Fitting an antibody to a fungal cold shock domain protein

How do you grip a surface that is oily in one place and highly acidic right next door? The site on this Aspergillus protein, which contains a cold shock domain (CSD), sets phenylalanines and prolines beside a loop crowded with carboxylates. A binder has to cover the rings while offering partners to any polar groups it takes away from water.

The target sequence is: MPQGVVVFFDPQGYGVISQDSSEQKFPFYGTDIVVGEDEEPSFPHPTTKVQFEVEEQDGQKLAVKIKFIN

The starting antibody Fv is: VH: EVKLEESGGGLVQPGGSMKLSCVASRFTFSKHYMNWVRQSPEKGLEWVAQIRDKSKNYATHYAESVKGRFTISRDDSKSSVYLQMNNLRAEDTGIYYCTGGFFPNWGQGTLVTVSA VL: DIVMTQAAPSVPVTPGESVSISCRSSKSLLRNDGYSDLYWFLQRPGQSPQLLIYRASLRYSGVPDRFSGSGSGTAFTLRISRVEAEDVGVYYCMQNLEKPYTFGAGTKLELK

In silico complex, binder last:
């Protein structure tokens, strides 16, 4: 599972993750952070550590299924 | 830049119904939660309802003051969020705004007046 | 419900001066990531609210750096350095820690 850190997240609901091993950047949507229906969504801040998957959507590689880690 | 445009407000009698619309452009609407917030001189800014995206099964949440009377819905193919308001009361009078899940951009608002 | 209190209904200021606007919550807004779920908005006359500060201290994109937020838990401050005429309006705080999301009553910034 790729791991990285959040570079930024905008209240518009999008951000960028930098993968730890490659420093490759992946855009992501806040709705791709794993939370329950009744759980308030976590707002990732710069340096938040994450585990994620990569999917290609419309010719763009995105980070998805994002989970916060320590 | 994201643009939100509310419509559908107007004058309505107590007990009446009205449906508000909000059309979004310049972003991937289907990847965002949406909120309705209203503003009145007496109560100020008041959050009304939220609808989540498809990955959260379009889950909905309501302020207690509107629960059972208002229904939030969305149509991702039209980049639109709606608020069906039934059994309207004088205290529902106000300017209704739509905004994103983290309140980044707000539309211009649409005025709802509930008066005899 | 979490009550958001802005004790000052208005604050007069001379252009070029700095001001602070206070907001208190009836419950801690601190999350376990060390951030507080407190937002600041400006509503200029005749306009809809616009986001200034999120998570108590983070400046939204495009907001001038003369705006800064501080505080944690239950007490928060918005500071405006070198106030300009375009800063006139009503400033609202809001919490989104838990539903229903709730707003303060607003603090009007007036030029003198």
């Amino acid at each position: 599972m790729p791991q990285g850190v959040v570079v930024f997240f905008d209240p518009q609901g999008y951000g960028v993750i930098s993968q730890d091993s490659s420093e490759q950047k992946f855009p992501f949507y806040g709705t791709d952070i794993v939370v329950g229906e009744d759980e308030e969504p976590s707002f990732p801040h710069p340096t938040t550590k994450v585990q994620f998957e990569v999917e290609e959507q419309d010719g763009q590689k995105l980070a998805v299924k994002i989970k916060f880690i320590n | 830049e994201v643009k939100l445009e509310e419509s559908g407000g107007g004058l309505v009698q107590p007990g009446g119904s009205m449906k508000l619309s909000c059309v979004a452009s310049r972003f991937t609407f289907s990847k965002h939660y949406m909120n309705w917030v209203r503003q009145s001189p007496e109560k100020g800014l008041e959050w009304v309802a939220q609808i989540r995206d498809k990955s959260k099964n379009y889950a909905t949440h309501y302020a207690e003051s509107v629960k059972g009377r208002f229904t939030i819905s969305r149509d991702d193919s039209k980049s639109s969020v709606y608020l069906q308001m039934n059994n309207l009361r004088a205290e529902d009078t106000g300017i209704y705004y739509c905004t994103g899940g983290f309140f980044p951009n707000w539309g211009q608002g649409t005025l709802v007046t509930v008066s005899a | 419900d979490i009550v958001m209190t802005q004790a000052a209904p208005s604050v007069p200021v001379t252009p070029g001066e700095s001001v602070s606007i206070s907001c208190r919550s009836s419950k801690s807004l601190l999350r376990n990531d060390g951030y507080s779920d407190l937002y600041w908005f400006l509503q200029r006359p005749g306009q809809s609210p616009q986001l200034l500060i999120y998570r108590a201290s983070l400046r939204y994109s495009g907001v001038p750096d003369r705006f800064s937020g501080s505080g944690s838990g239950t007490a928060f401050t918005l500071r405006i350095s070198r106030v300009e005429a375009e800063d006139v309006g009503v400033y609202y705080c809001m919490q989104n820690l838990e539903k229903p999301y709730t707003f303060g009553a607003g603090t009007k910034l007036e030029l003198k």

All structures and outcomes here are computed rather than measured, and real binding may differ. H: and L: mark the antibody's heavy and light chains, and unprefixed residues belong to the target. Numbering runs sequentially along each chain, not by an antibody scheme. Each mutant is built on, and compared with, the best design so far, the incumbent.

The first mutant changes H:aspartate 53 to serine and L:arginine 31 to aspartate. H:Asp53, in the binding loop CDR-H2, rests against Thr31, while L:Arg31 in CDR-L1 grazes Glu40, Pro41 and Ser42. Binding is predicted to be looser. The serine still meets Thr31, but the new aspartate finds no lasting partner. Swapping positive charge for negative near Glu40 may be the cost.

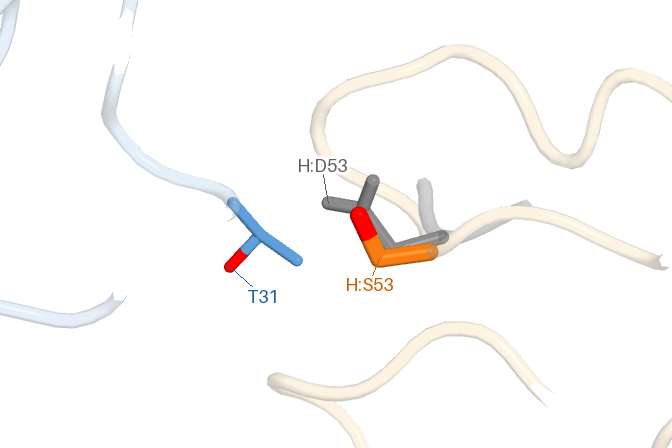
H:aspartate 53 to serine beside Thr31, with the old side chain gray, the new one orange and the target blue. Each close-up shows one of several predicted models, with close polar atoms joined by dashes; only those that persist from model to model count as bonds in the text.

Next come H:arginine 52 to lysine and L:tyrosine 60 to glutamine. H:Arg52 in CDR-H2 hydrogen bonds to the backbone of Glu37 and Glu39; L:Tyr60 in CDR-L2 lies on Pro11 and bonds to Gln12. This mutant ranks lower for predicted binding. The lysine only brushes Glu39, and the glutamine keeps Pro11 but misses Gln12. Charge alone probably cannot replace arginine's spread of hydrogen bond donors, though either mutation could be responsible.

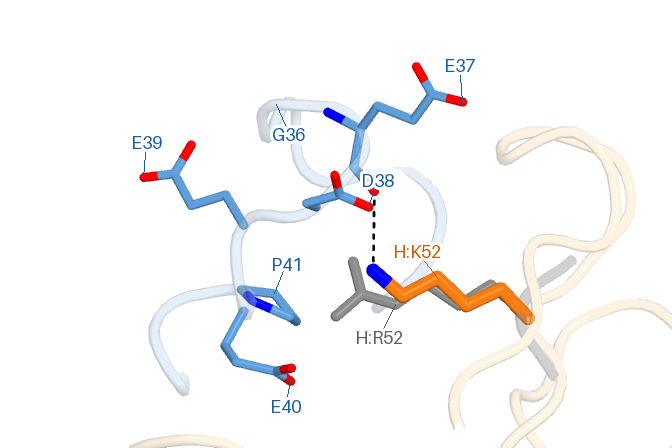
H:arginine 52 to lysine, with the target loop from Gly36 to Pro41.

In CDR-H3, H:phenylalanine 102 to threonine removes a ring that touches Phe9, Pro11, Pro41 and Phe43. Predicted affinity stays about the same, and the mutation is not kept. Threonine contacts Pro11 and bonds to its backbone, while H:Arg52 gains a salt bridge to Glu40. Polar gains seem to offset the lost packing.

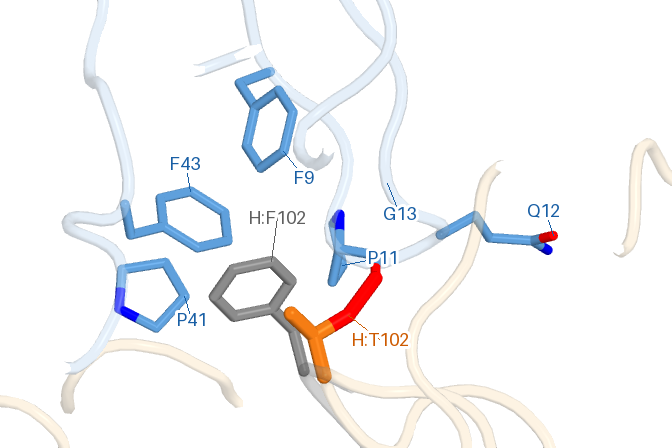
H:phenylalanine 102 to threonine among Phe9, Pro11, Pro41 and Phe43.

Another mutant pairs H:arginine 52 to valine with L:lysine 99 to tyrosine. The arginine holds the acidic loop's backbone, and the lysine, in CDR-L3, forms a salt bridge with Glu40. The prediction is worse. Valine makes no stable contact, and tyrosine merely leans on Glu40. Removing two positive partners plausibly leaves this loop poorly matched.

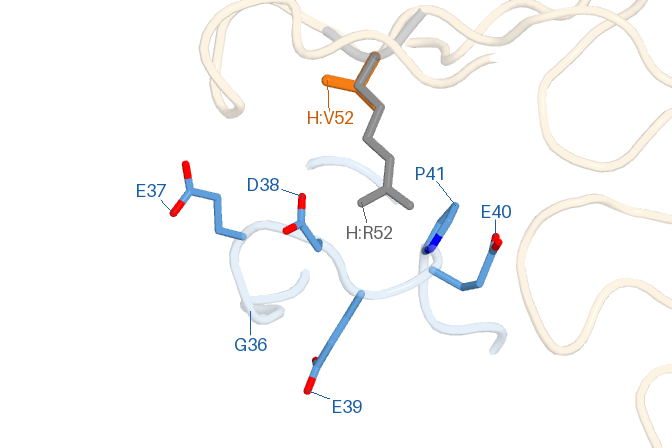
H:arginine 52 to valine, with Glu37, Glu39 and Glu40.

Within CDR-H3, H:phenylalanine 102 to tyrosine comes with H:proline 104 to alanine. The first sits on the hydrophobic patch, the second against Pro11 and Gln12. The modelled interaction strengthens, and both mutations enter the incumbent. H:Tyr102 keeps Phe9, Pro11 and Phe43 and trades Pro41 for Gly13, while H:Ala104 retains proline's contacts. Nearby, L:Arg55 moves its hydrogen bond from the Phe43 backbone to His45, and H:Asn105 releases Gln12. The loop may settle better on the patch, but neither mutation can claim that alone.

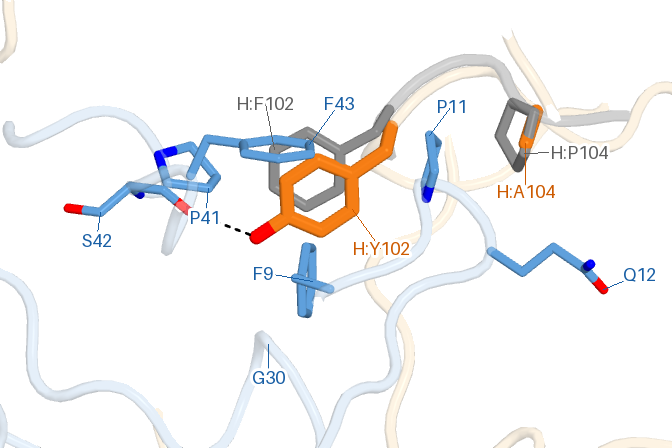
H:phenylalanine 102 to tyrosine and H:proline 104 to alanine, with Phe9, Pro11, Gln12 and Phe43.

H:alanine 104 to glutamate and L:arginine 31 to glutamate alter a contact with Pro11 and Gln12 and a glancing one near Glu40. Binding is expected to be far looser. The complex cannot be placed reliably, so its contacts are unknown. A charge against Pro11 and repulsion from the acidic loop are both plausible penalties.

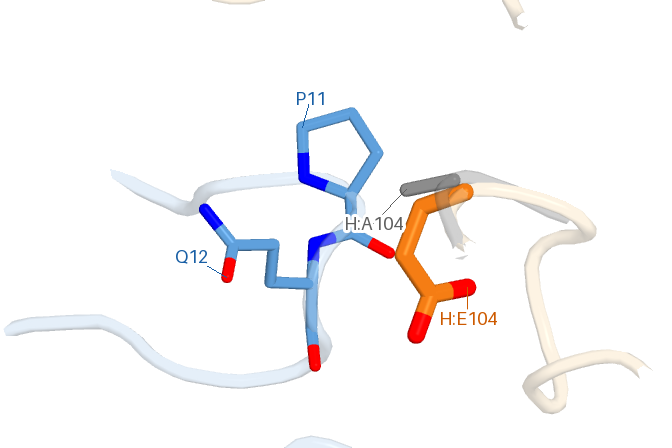
H:alanine 104 to glutamate, overlaid on the incumbent's pose beside Pro11 and Gln12.

Returning H:tyrosine 102 to phenylalanine, on the hydrophobic patch, is combined with L:aspartate 33 to tyrosine, where CDR-L1 skims Phe43 and His45. The mutant ranks below the incumbent for computed binding. Phenylalanine resumes its earlier contacts, L:Tyr33 only grazes Asn70, and L:Arg55 leaves His45 for the Phe43 backbone. This fits a benefit from H:Tyr102 without isolating it.

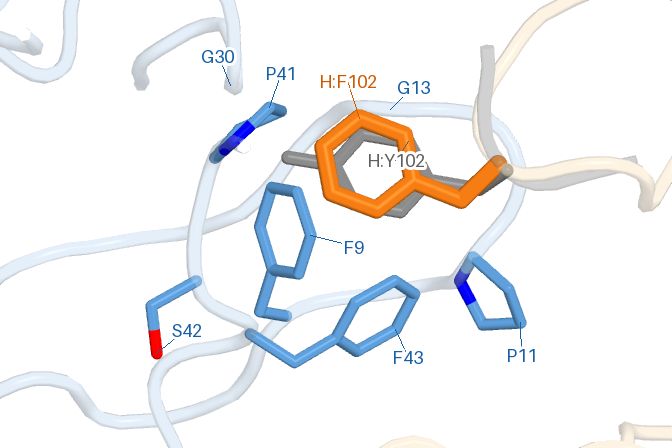
H:tyrosine 102 to phenylalanine, with Phe9, Pro11, Gly13 and Phe43.

H:tyrosine 102 to alanine takes the ring off that patch, while L:arginine 31 to glutamate reverses the charge near Glu40. Predicted affinity falls sharply. No dependable bound arrangement emerges, so lost packing and charge repulsion remain conjectures.

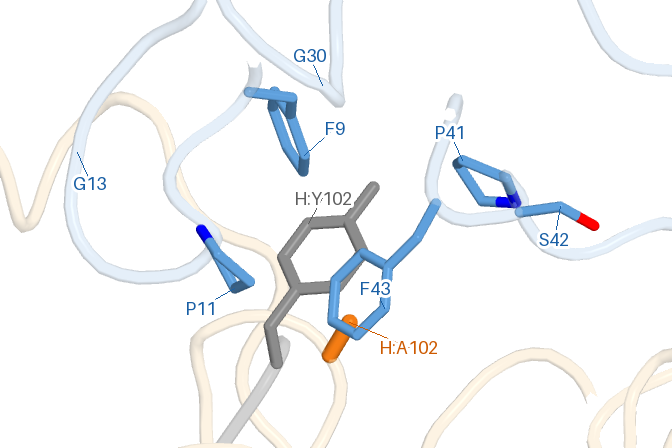
H:tyrosine 102 to alanine, with Phe9, Pro11, Gly13 and Phe43.

H:tyrosine 102 to asparagine is tried with L:tyrosine 54 to phenylalanine, a framework position. Both original rings touch Pro11 and Phe43. The prediction is far worse, again without a trustworthy structure. Asparagine may cover the patch poorly, though the light chain's missing hydroxyl could also matter.

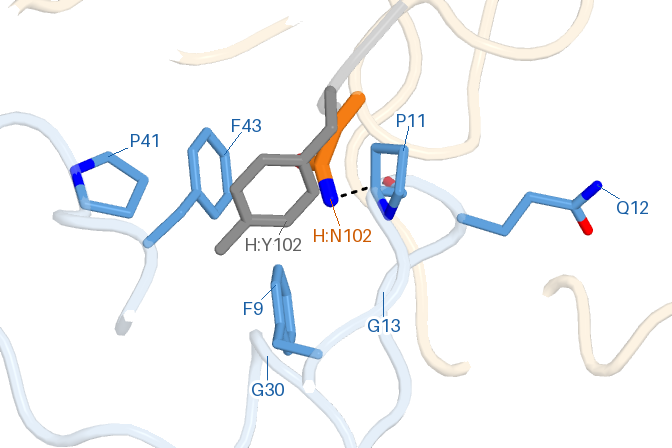
H:tyrosine 102 to asparagine, with Phe9, Pro11, Gln12 and Phe43.

H:aspartate 53 to serine and H:tyrosine 102 to serine shrink the side chains on Thr31 and the hydrophobic patch. The modelled interaction weakens greatly. H:Ser102 touches Pro11 and Phe43 and bonds to Gln12, but loses Phe9 and Gly13. H:Ser53 hardly reaches Thr31, and H:Ser55 and H:Lys56 lose their bonds to its backbone. Since threonine was tolerated at H:102 earlier, the damage may reflect disturbing two regions together.

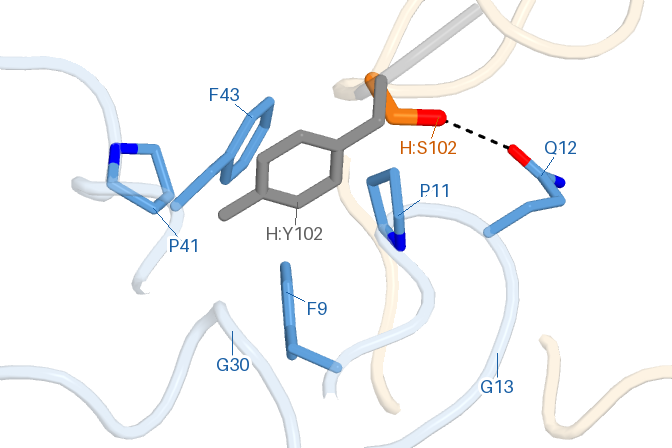
H:tyrosine 102 to serine, with Phe9, Pro11, Gln12 and Phe43.

A single mutation in CDR-H2, H:lysine 56 to asparagine, replaces a residue that bonds to the backbone of Thr31 and Ile33 and lies against Val35. Binding is predicted to be tighter, making this the incumbent. Asparagine keeps only the Thr31 bond, so the contacts do not explain the gain. Perhaps a short, neutral side chain costs less to immobilize and strip of water.

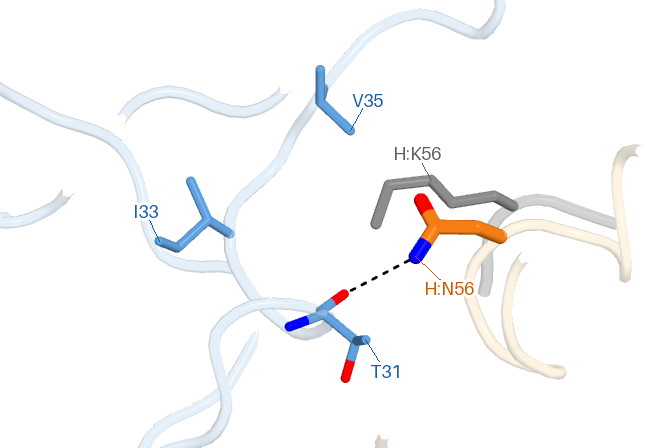
H:lysine 56 to asparagine, with Thr31, Ile33 and Val35.

H:phenylalanine 27 to leucine changes a CDR-H1 residue with no persistent target contact, and H:alanine 59 to asparagine changes one in CDR-H2 that touches Glu37. The pair ranks higher for predicted binding and is carried forward. Leucine stays off the target and asparagine still touches Glu37, leaving no clear explanation in the contacts. An effect on loop shape is possible.

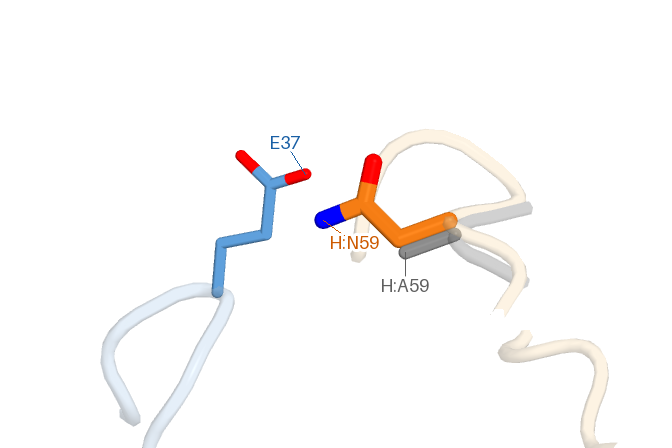
H:alanine 59 to asparagine beside Glu37.

In CDR-L3, L:tyrosine 101 to leucine replaces a side chain that both lies against Glu40 and hydrogen bonds to it. Predicted affinity drops steeply. Leucine preserves the packing but cannot make the bond, and L:Arg55 also loses its bond to His45. As the only mutation, it points to this tyrosine's importance, probably because a partly covered carboxylate needs a donor.

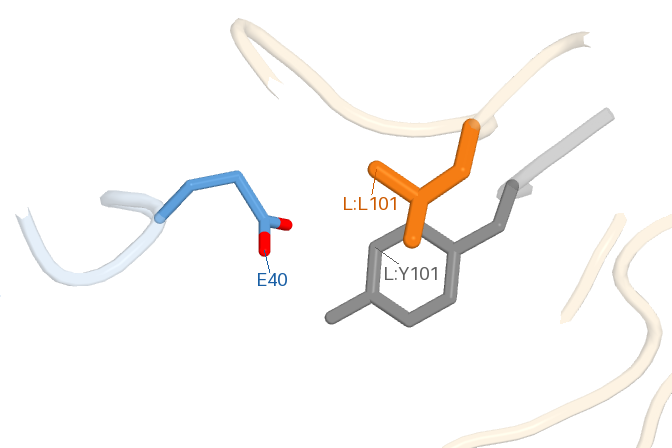
L:tyrosine 101 to leucine beside Glu40.

H:threonine 28 to isoleucine accompanies L:leucine 97 to valine. The threonine, in CDR-H1, touches and hydrogen bonds to Tyr29; the leucine, in CDR-L3, skirts Glu40. The computed result is worse. Isoleucine meets Tyr29 without the bond, valine remains peripheral, and L:Arg55 switches its bond from His45 to the Phe43 backbone. The missing hydroxyl is one possible cause.

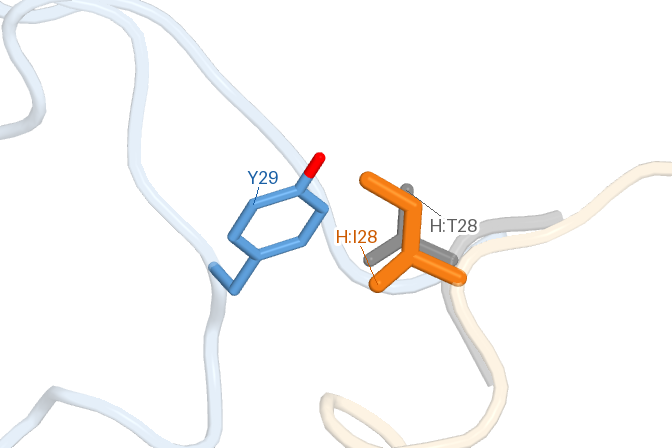
H:threonine 28 to isoleucine beside Tyr29.

L:tyrosine 54 to leucine and L:tyrosine 60 to proline remove two rings from around Pro11. The first also touches Phe43, and the second bonds to Gln12. The modelled interaction strengthens, and the incumbent takes both. The replacements keep the nonpolar contacts, the Gln12 bond goes, and L:Leu58 now reaches Phe43 and His45. Smaller hydrophobic residues may let CDR-L2 fit more closely.

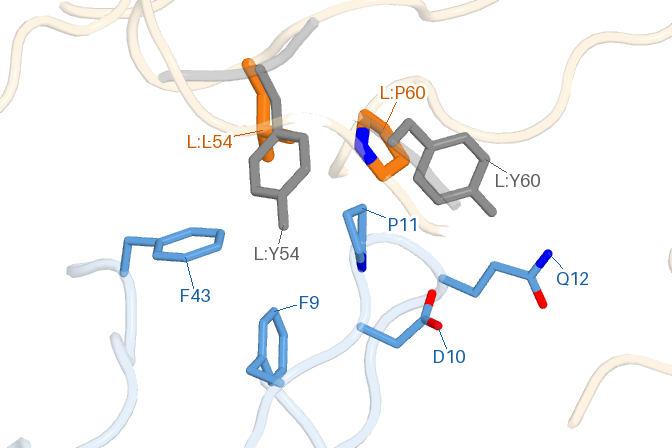
L:tyrosine 54 to leucine and L:tyrosine 60 to proline, with Pro11, Gln12 and Phe43.

H:asparagine 59 to glycine removes a side chain touching Glu37, while L:asparagine 96 to serine shortens one in CDR-L3 at the fringe of Glu40. Binding is expected to be on par with the incumbent, which stays. Glycine loses Glu37, serine remains marginal, and L:Arg55 adds packing against His45. That particular Glu37 contact seems to contribute little.

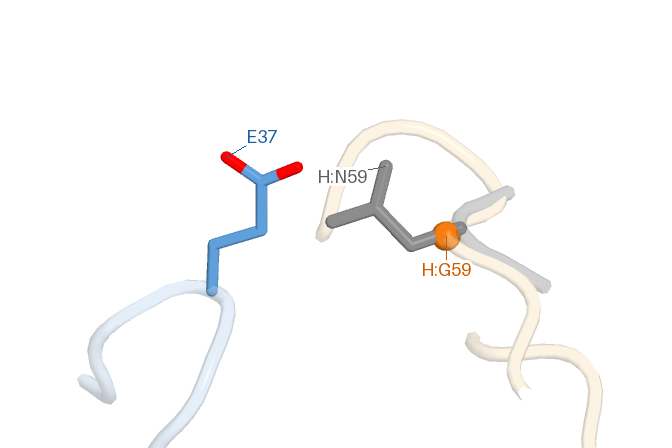
H:asparagine 59 to glycine beside Glu37.

H:asparagine 56 to alanine and L:tyrosine 35 to isoleucine change a partner of the Thr31 backbone and a CDR-L1 ring resting on His45. The mutant ranks far lower for predicted binding. Isoleucine still meets His45, but alanine loses hold of the target, and H:Asn59 and H:His61 let go of Glu37. A loosened CDR-H2 could explain this, as could poorer packing on the histidine.

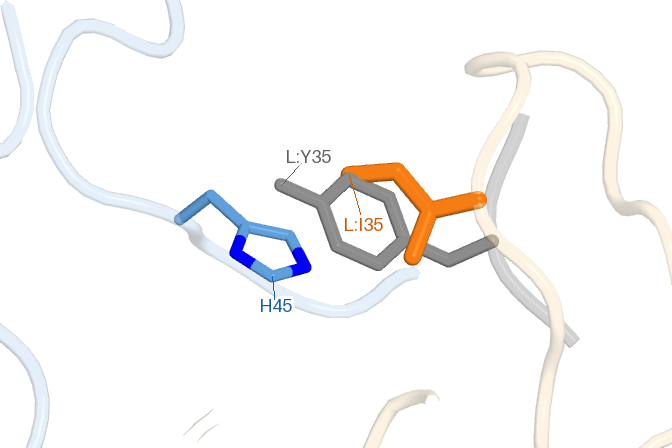
L:tyrosine 35 to isoleucine beside His45.

H:serine 55 to proline replaces another CDR-H2 partner of the Thr31 backbone, alongside L:leucine 97 to phenylalanine at the edge of Glu40. Predicted affinity goes down sharply. Proline loses the bond and only brushes Asp32, although H:Asp53 gains a bond to Thr31. Phenylalanine still scarcely reaches Glu40. Proline has no donor and may distort the loop, while the larger ring could crowd its neighbors.

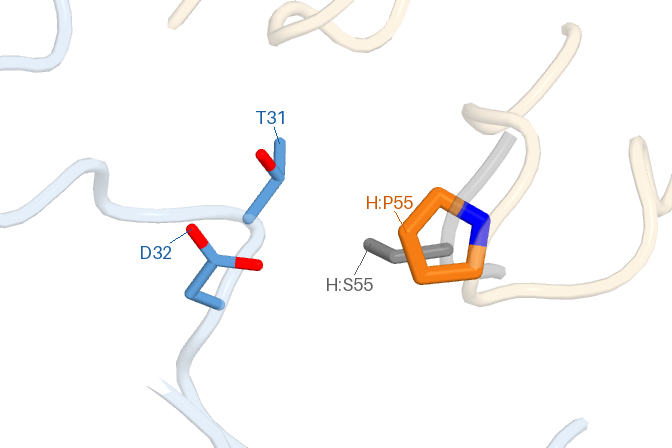
H:serine 55 to proline, with Thr31 and Asp32.

The best design overall carries H:Leu27, H:Asn56, H:Asn59, H:Tyr102, H:Ala104, L:Leu54 and L:Pro60. Its predicted binding is far better than that of the starting antibody, and its interface is modelled with confidence.

Its sequence is: VH: EVKLEESGGGLVQPGGSMKLSCVASRLTFSKHYMNWVRQSPEKGLEWVAQIRDKSNNYNTHYAESVKGRFTISRDDSKSSVYLQMNNLRAEDTGIYYCTGGYFANWGQGTLVTVSA VL: DIVMTQAAPSVPVTPGESVSISCRSSKSLLRNDGYSDLYWFLQRPGQSPQLLILRASLRPSGVPDRFSGSGSGTAFTLRISRVEAEDVGVYYCMQNLEKPYTFGAGTKLELK

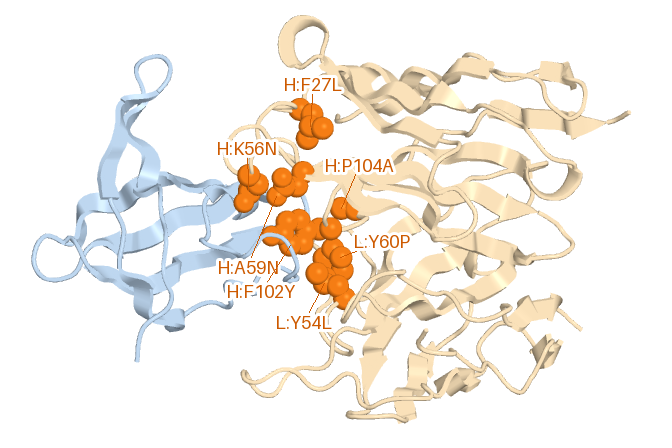
The final complex, with the target pale blue, the binder pale orange and side chains that differ from the start as orange spheres.

On the patch formed by Phe9, Pro11 and Phe43, the predictions favor tyrosine at H:102 with compact nonpolar neighbors: H:Ala104, L:Leu54 and L:Pro60. These arrived in pairs, so their individual worth is uncertain. A ring is not the only option at H:102, since threonine matches phenylalanine in the starting design, but mutants containing alanine, asparagine or serine there fare much worse than their tyrosine parent.

Along the acidic loop, they favor donors and positive charge: H:Arg52 for the backbone, and L:Lys99 and L:Tyr101 for Glu40, with the clearest evidence for the tyrosine. The Thr31 backbone suits short polar partners, H:Ser55 and H:Asn56, and the best design also retains H:Thr28 against Tyr29 and L:Tyr35 against His45. The predictions argue against acidic residues at L:31 or H:104, and against trading the donors around Thr31 and Glu40 for side chains that can only pack.